A phenylalanine on the face of a helix is the landmark of this site, which continues onto a neighbouring strand. The target is a LytR/AlgR family response regulator transcription factor from Pedobacter, possibly just one domain of it, and the binder is a nanobody.

Target sequence: MKQLLDKNSKNKKAYNCVVIDDEPHVLFQISDYVSAVRKLKLVASFLKPVDGINFINSTNTRIDFLFLDISMQVLNGIETASLLRDKVQFLIFITAYEKYAIEAFHADCDAFVLKPISFEKLLNTVNLLLKKHHRLK

Starting nanobody: QVQLQESGGGLVQAGGSLRLSCAASGTNFSTMLTGWYRQAPGKERELVAGITSSGSTFYADSVKSRFTISRDNAKNTVYLQMNSLKPEDTAVYYCAALSVGIDTRIYWGQGTQVTVSS

This is the structural model for those sequences.
Amino acid sequence: MKQLLDKNSKNKKAYNCVVIDDEPHVLFQISDYVSAVRKLKLVASFLKPVDGINFINSTNTRIDFLFLDISMQVLNGIETASLLRDKVQFLIFITAYEKYAIEAFHADCDAFVLKPISFEKLLNTVNLLLKKHHRLK
Amino acid sequence: QVQLQESGGGLVQAGGSLRLSCAASGTNFSTMLTGWYRQAPGKERELVAGITSSGSTFYADSVKSRFTISRDNAKNTVYLQMNSLKPEDTAVYYCAALSVGIDTRIYWGQGTQVTVSS
């Protein structure tokens, strides 16, 4: 089991990540965690959803992970997710509000993560999504 | 090459004050999200205070009203004024900067020790 996972790690140098969060301290925190994971590359981060949407729609860079958190305006986060679903491989919704889990599921997110986020939570979420995707492909 | 250099740490008695400085070379703080984090022995690194490129500030609840972050763009330096210090403020304080936008980078200083004696 471990040896098969090691073989597959050779095929991709880094997964491209974008973070969108209107809370500056959370943007710092998630960006720091992403930067600490060797297989992840933080290509952009945004405080305003409109800037993130414009970047993702205009970029030629493949976006593997989108970390999306609009903690005070969950509906706008869900609308942003719907607009970007087809532009990113994995969509991770991060929020302080568990009551929006059903709405996030309807926006076809790949993971819904409650704050406070930790390095371990982020890493486990990323690894789970990569493992799940590998089995289906 | 970007470098962040903290200064101003040291030993102070409870109730005292310190001012930390973080000077940058190789980048402009005026276009970055900058701030201070701290790490006490055996604990995770935690946010203290930050300032956005537009000048908006934010603080951890534990330091609100006691600490003030500011930025001097002409000196490319970020400051943390720490008043009414408590023993629980004892930690290594790190300057951090994030280039918000395309091609995001995060930079860390080497840290400065703050020790608050009771």
């Amino acid at each position: 089991m471990k040896q098969l996972l090691d073989k597959n790690s050779k095929n991709k140098k880094a997964y491209n990540c974008v973070v969108i969060d209107d809370e500056p301290h959370v943007l710092f925190q998630i960006s720091d965690y992403v930067s600490a994971v060797r297989k992840l590359k933080l290509v952009a981060s945004f405080l305003k959803p409109v800037d993130g949407i414009n970047f993702i729609n205009s970029t030629n860079t493949r976006i593997d992970f989108l970390f999306l958190d609009i903690s005070m305006q969950v509906l706008n986060g869900i609308e942003t997710a719907s607009l970007l679903r087809d532009k990113v491989q994995f969509l991770i919704f991060i929020t302080a509000y568990e009551k929006y889990a059903i709405e996030a599921f309807h926006a076809d997110c790949d993971a819904f993560v409650l704050k406070p986020i930790s390095f371990e939570k982020l890493l486990n979420t990323v690894n789970l999504l990569l493992k799940k995707h590998h089995r289906l492909k | 090459q970007v470098q962040l250099q903290e200064s101003g740490g040291g030993l102070v008695q409870a109730g005292g004050s310190l001012r930390l400085s973080c000077a940058a070379s190789g980048t402009n703080f005026s276009t970055m999200l900058t701030g201070w984090y701290r790490q006490a022995p055996g604990k995770e690194r935690e946010l203290v205070a930050g300032i956005t490129s537009s000048g908006s500030t934010f603080y951890a609840d534990s330091v609100k009203s006691r600490f003030t972050i500011s930025r001097d763009n002409a000196k490319n330096t970020v400051y943390l004024q720490m008043n009414s210090l408590k023993p629980e403020d004892t930690a290594v304080y790190y300057c951090a900067a994030l280039s918000v936008g395309i091609d995001t980078r995060i930079y860390w200083g080497q840290g400065t020790q703050v020790t608050v004696s009771s």

Residues are numbered sequentially along each chain, not by an antibody scheme. Every structure and outcome here comes from computational prediction, and none from an experiment.

That phenylalanine is the target's F28. At the start it is surrounded by the binder's L33 in CDR1, Y37 in the framework, F58 in CDR2 and L98 in CDR3. Further along CDR3, the backbones of G101, D103 and T104 form hydrogen bonds with the target's V43 and S45, in and beside the strand.

## Tryptophan at 98

L98→W ranks far worse than the starting design. The binder's leucine lies against L27, F28 and S31 on the target helix, whereas with tryptophan the model cannot place the nanobody reliably. The likely reason is that a rigid double ring needs more room than this part of the helix allows.

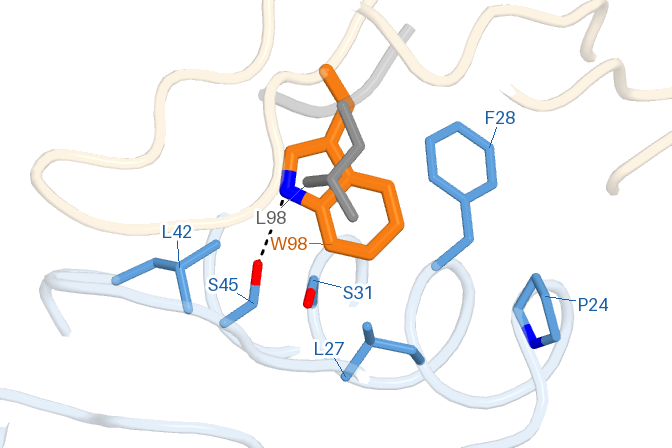
L98→W is shown near target L27, F28 and S31, with the old side chain in gray, the new one in orange and the target's residues in blue. In every panel, a dashed line is a polar contact in that particular model; only those that persist from model to model count as bonds in the text.

## Asparagine at 103

D103→N leaves the ranking essentially unchanged and is not kept. Both residues form a backbone hydrogen bond with the target's V43, which does not require a charged side chain. Around target F28, the binder's A96 and W108 gain contact while F58 loses it, with no evident net benefit.

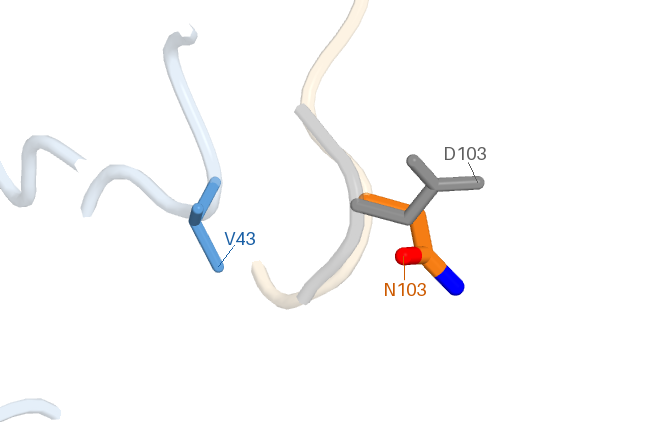
D103→N is shown beside target V43.

## Tryptophan at 35

With G35→W, the nanobody is a far poorer predicted binder. This CDR1 glycine only grazes the target's F28, and the variant has no dependable binding pose. A light contact can look like a gap worth filling, but the lack of a side chain may be what leaves room for the target's ring.

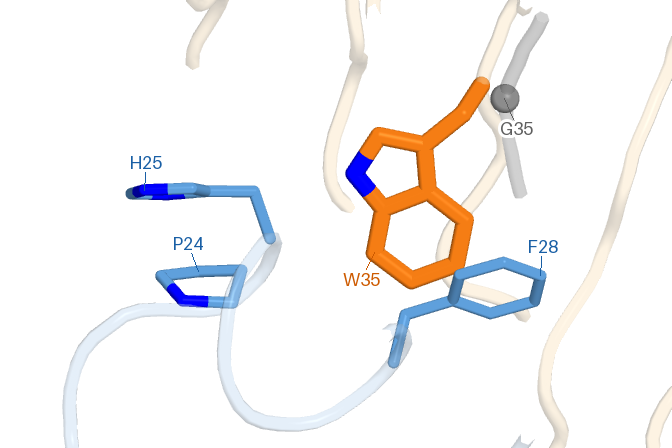
G35→W is shown with target P24, H25 and F28.

## Valine at 98

L98→V is predicted to bind worse. Valine still touches the target's F28 and S31 but no longer reaches L27, and the binder's T104 loses its backbone hydrogen bond with target V43. Together with the tryptophan result, this suggests that leucine is long enough to reach across the patch without crowding it.

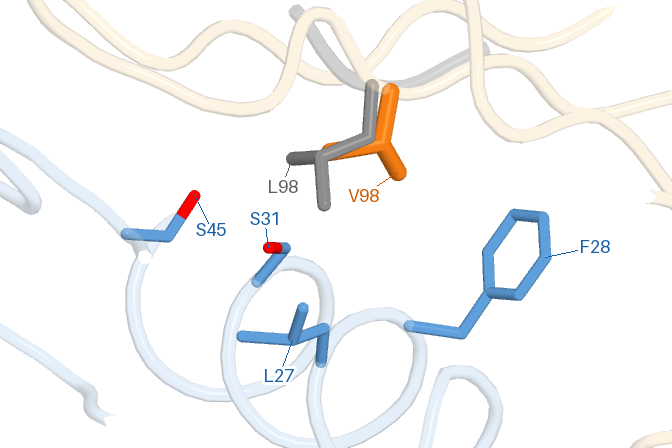
L98→V is shown with target L27, F28, S31 and S45.

## Leucine at 101

G101→L is expected to reduce affinity sharply. The glycine's backbone forms a hydrogen bond with the target's S45, but the leucine variant yields no trustworthy complex. Glycine permits close approaches and backbone angles that other residues find difficult, and CDR3 may need either here.

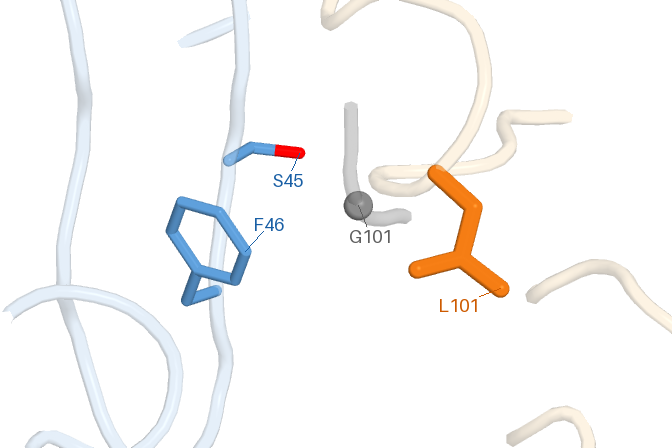
G101→L is shown near target S45 and F46, with the variant laid onto the earlier design's pose.

## Leucine at 58, arginine at 99

The pair F58→L/S99→R ranks far lower than the starting design. The binder's F58 covers target P24, H25 and F28, while S99 in CDR3 just brushes target S45. After both mutations, the nanobody's position is uncertain. Losing a flat ring against the helix could be responsible, as could adding a long, charged side chain to the loop, and this variant cannot separate the two.

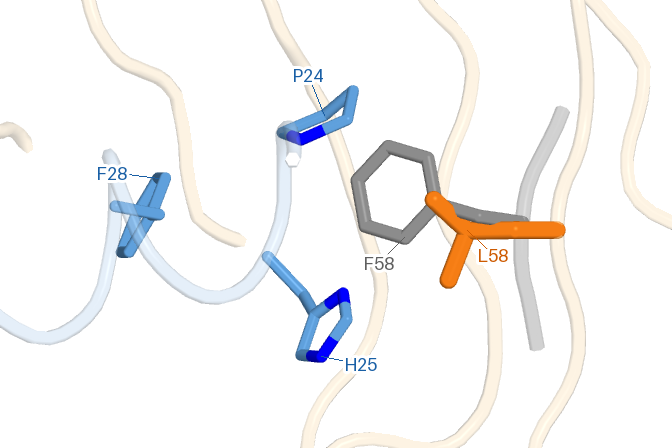
F58→L is shown with target P24, H25 and F28.

## Aspartate at 99

S99→D is also predicted to bind far worse. The serine has only marginal contact with the target's S45, yet aspartate leaves the model without a convincing pose. The contacts do not explain so large an effect. One possibility is that a small, neutral residue helps CDR3 keep its shape.

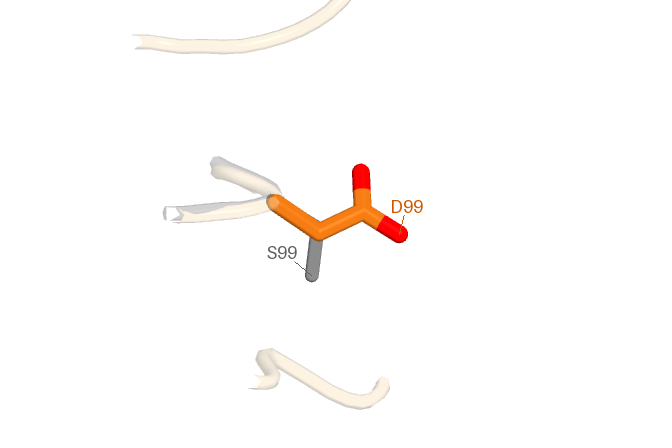
S99→D is shown, with no target residue close enough to be drawn.

## Alanine at 100

V100→A ranks worse. This CDR3 valine rests against the target's L27, while alanine only skims L27 and S45. The binder's A96 also gains contact with target F28 as F58 loses it, but that exchange accompanied D103→N at no cost. The lost hydrophobic cover over L27 is therefore the likelier cause.

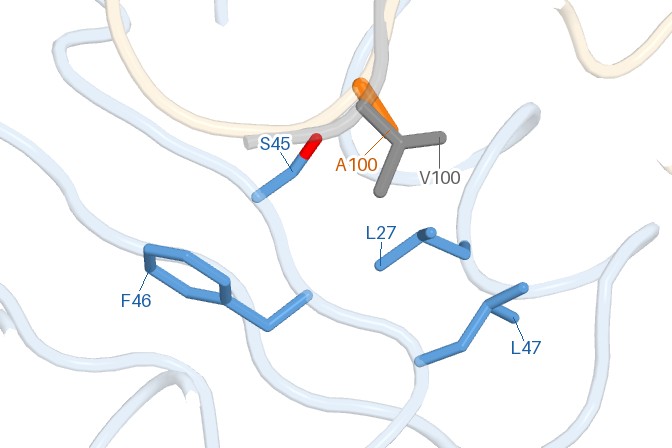
V100→A is shown with target L27, S45, F46 and L47.

## Leucine at 58, tryptophan at 98

Combining F58→L/L98→W gives a much poorer predicted binder. The original side chains both touch the target's F28, with F58 extending to P24 and H25, and L98 to L27 and S31. No reliable arrangement emerges once they are replaced. L98→W does this much damage alone, so we learn little about leucine at 58.

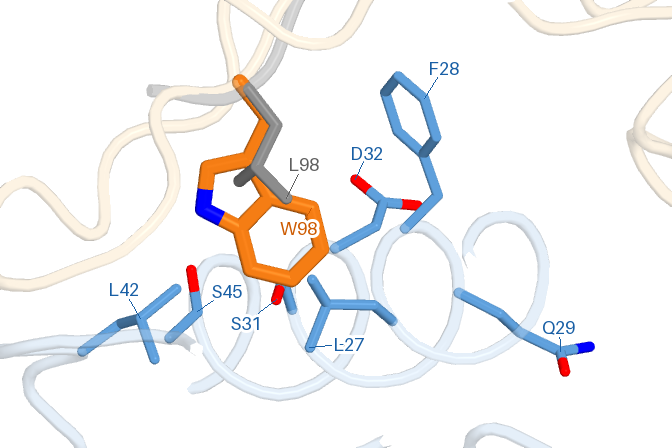
L98→W is shown near target L27, F28, S31 and D32, with the variant laid onto the earlier design's pose.

## Glycine at 58, valine at 101

F58→G/G101→V ranks far lower, and the starting design remains the best design so far. One mutation removes the ring lying over target P24, H25 and F28. The other adds a branched side chain where the binder's backbone meets target S45. The model cannot settle on a complex. The result fits the earlier loss with leucine at 101, but either mutation could account for it.

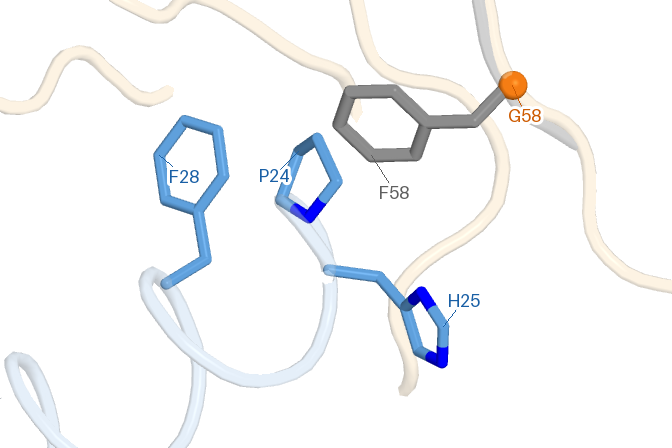
F58→G is shown with target P24, H25 and F28, with the variant laid onto the earlier design's pose.

## Tyrosine at 96

A large drop in affinity is predicted for A96→Y. The alanine, at the base of CDR3, makes only glancing contact with the target's F28, and the tyrosine variant has no credible pose. Aromatic rings often pair well, but here, as at binder position 35, a new ring probably competes for the space that F28 occupies.

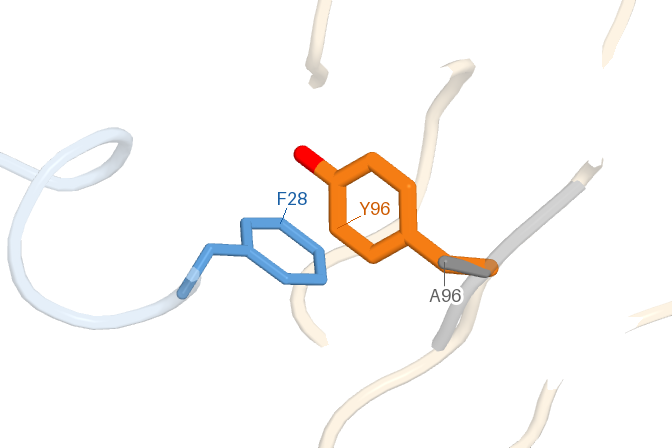
A96→Y is shown beside target F28, with the variant laid onto the earlier design's pose.

## Serine at 104

T104→S ranks better and becomes the best design so far. Like threonine, this CDR3 serine sits against the target's L42, A44 and S45, and it retains the backbone hydrogen bond with V43 and a hydrogen bond with S45. The bond to the backbone of target S45 disappears, while the binder's I106 gains contact with target F28. Removing the methyl group may let the loop settle more comfortably, even at the price of a hydrogen bond.

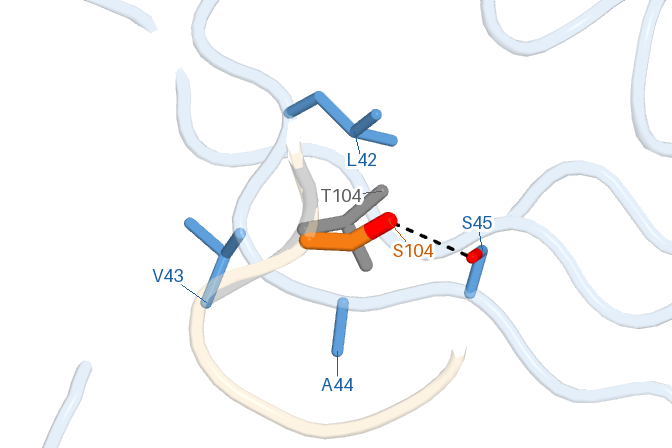
T104→S is shown with target L42, V43, A44 and S45.

## Leucine at 102

Added to the S104 design, I102→L is predicted to bind worse and is dropped. Both isomers touch the target's F55, so the contacts do not account for the difference. Isoleucine branches at the carbon next to the backbone and leucine one carbon further out, which may affect the loop's shape or its fit against the ring.

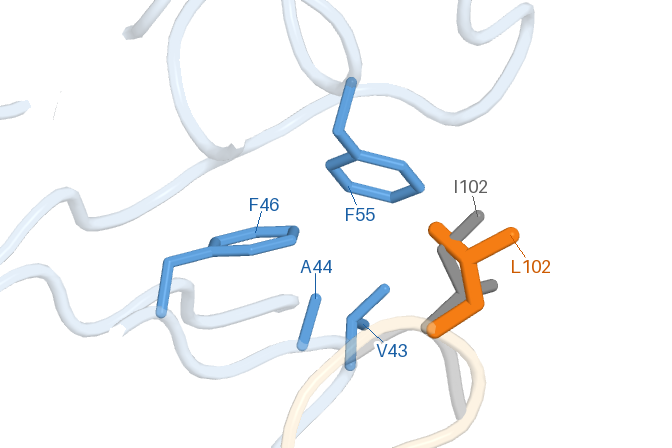
I102→L is shown with target V43, A44, F46 and F55.

## Glutamate at 54, valine at 102

S54→E/I102→V, also made on the S104 design, ranks higher, and both mutations are carried forward. Binder position 54, in CDR2, has no lasting contact with the target before or after. Valine at 102 keeps the contact with target F55 and shares isoleucine's early branch in a smaller side chain. Its place at the interface makes it a plausible contributor, but neither mutation is tested alone, so the gain belongs to the pair.

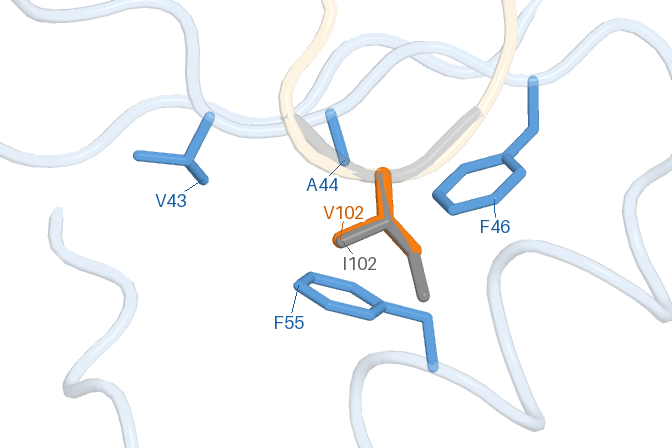
I102→V is shown with target V43, A44, F46 and F55.

## Asparagine at 103 on a new background

D103→N, now made alongside E54, V102 and S104, is expected to enhance affinity and is kept. The backbone hydrogen bond with target V43 persists, and the binder's neighbouring V102 gains contact with target F46. The same mutation made no appreciable difference in the starting design, so its value appears to depend on context. With smaller residues on both sides, the neutral amide may help the loop lie closer to the strand.

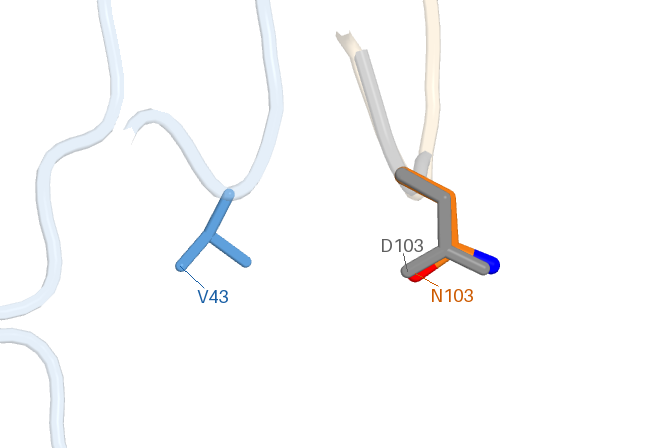
D103→N is shown beside target V43.

## What this target asks of a binder

The best design overall carries S54→E/I102→V/D103→N/T104→S. It ranks far better than the start, and its interface is predicted with confidence.

Its sequence: QVQLQESGGGLVQAGGSLRLSCAASGTNFSTMLTGWYRQAPGKERELVAGITSEGSTFYADSVKSRFTISRDNAKNTVYLQMNSLKPEDTAVYYCAALSVGVNSRIYWGQGTQVTVSS

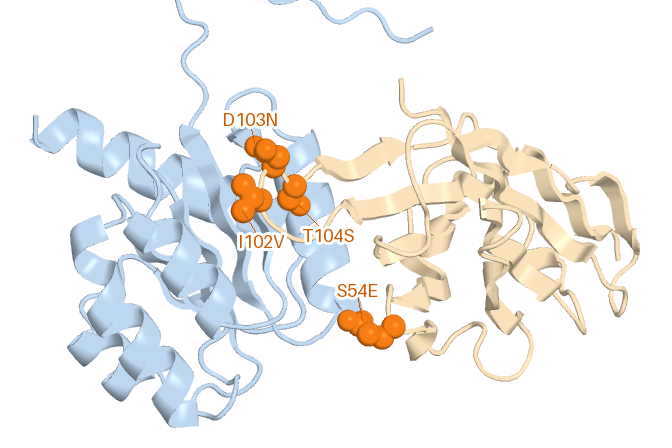
The whole final complex is shown with the target in pale blue, the binder in pale orange and the side chains that differ from the start as orange spheres.

On the helix, the predictions favor a hydrophobic pocket with room for the target's F28, formed in this design by the binder's L33, Y37, L47, A96, L98 and I106. Leucine suits position 98 better than valine or tryptophan, and valine at 100 covers target L27 better than alanine. The binder's F58 lies over target P24 and H25 and is prudent to keep, although it is never mutated alone. Target D32 gets polar partners from the framework, in a hydrogen bond with Y37 and a salt bridge with R45, though no variant tests these.

Along the strand, the predictions favor compact CDR3 residues that preserve the backbone hydrogen bonds to target V43 and S45. That means glycine at 101, a branched hydrophobic residue such as valine at 102 against target F46 and F55, and serine at 104, with asparagine at 103 once those neighbours are in place.

They disfavor large rings at binder positions 35, 96 and 98, aspartate in place of S99, and leucine at 101 or 102. The positions that hardly touch the target deserve particular care, because their small side chains appear to be part of the fit.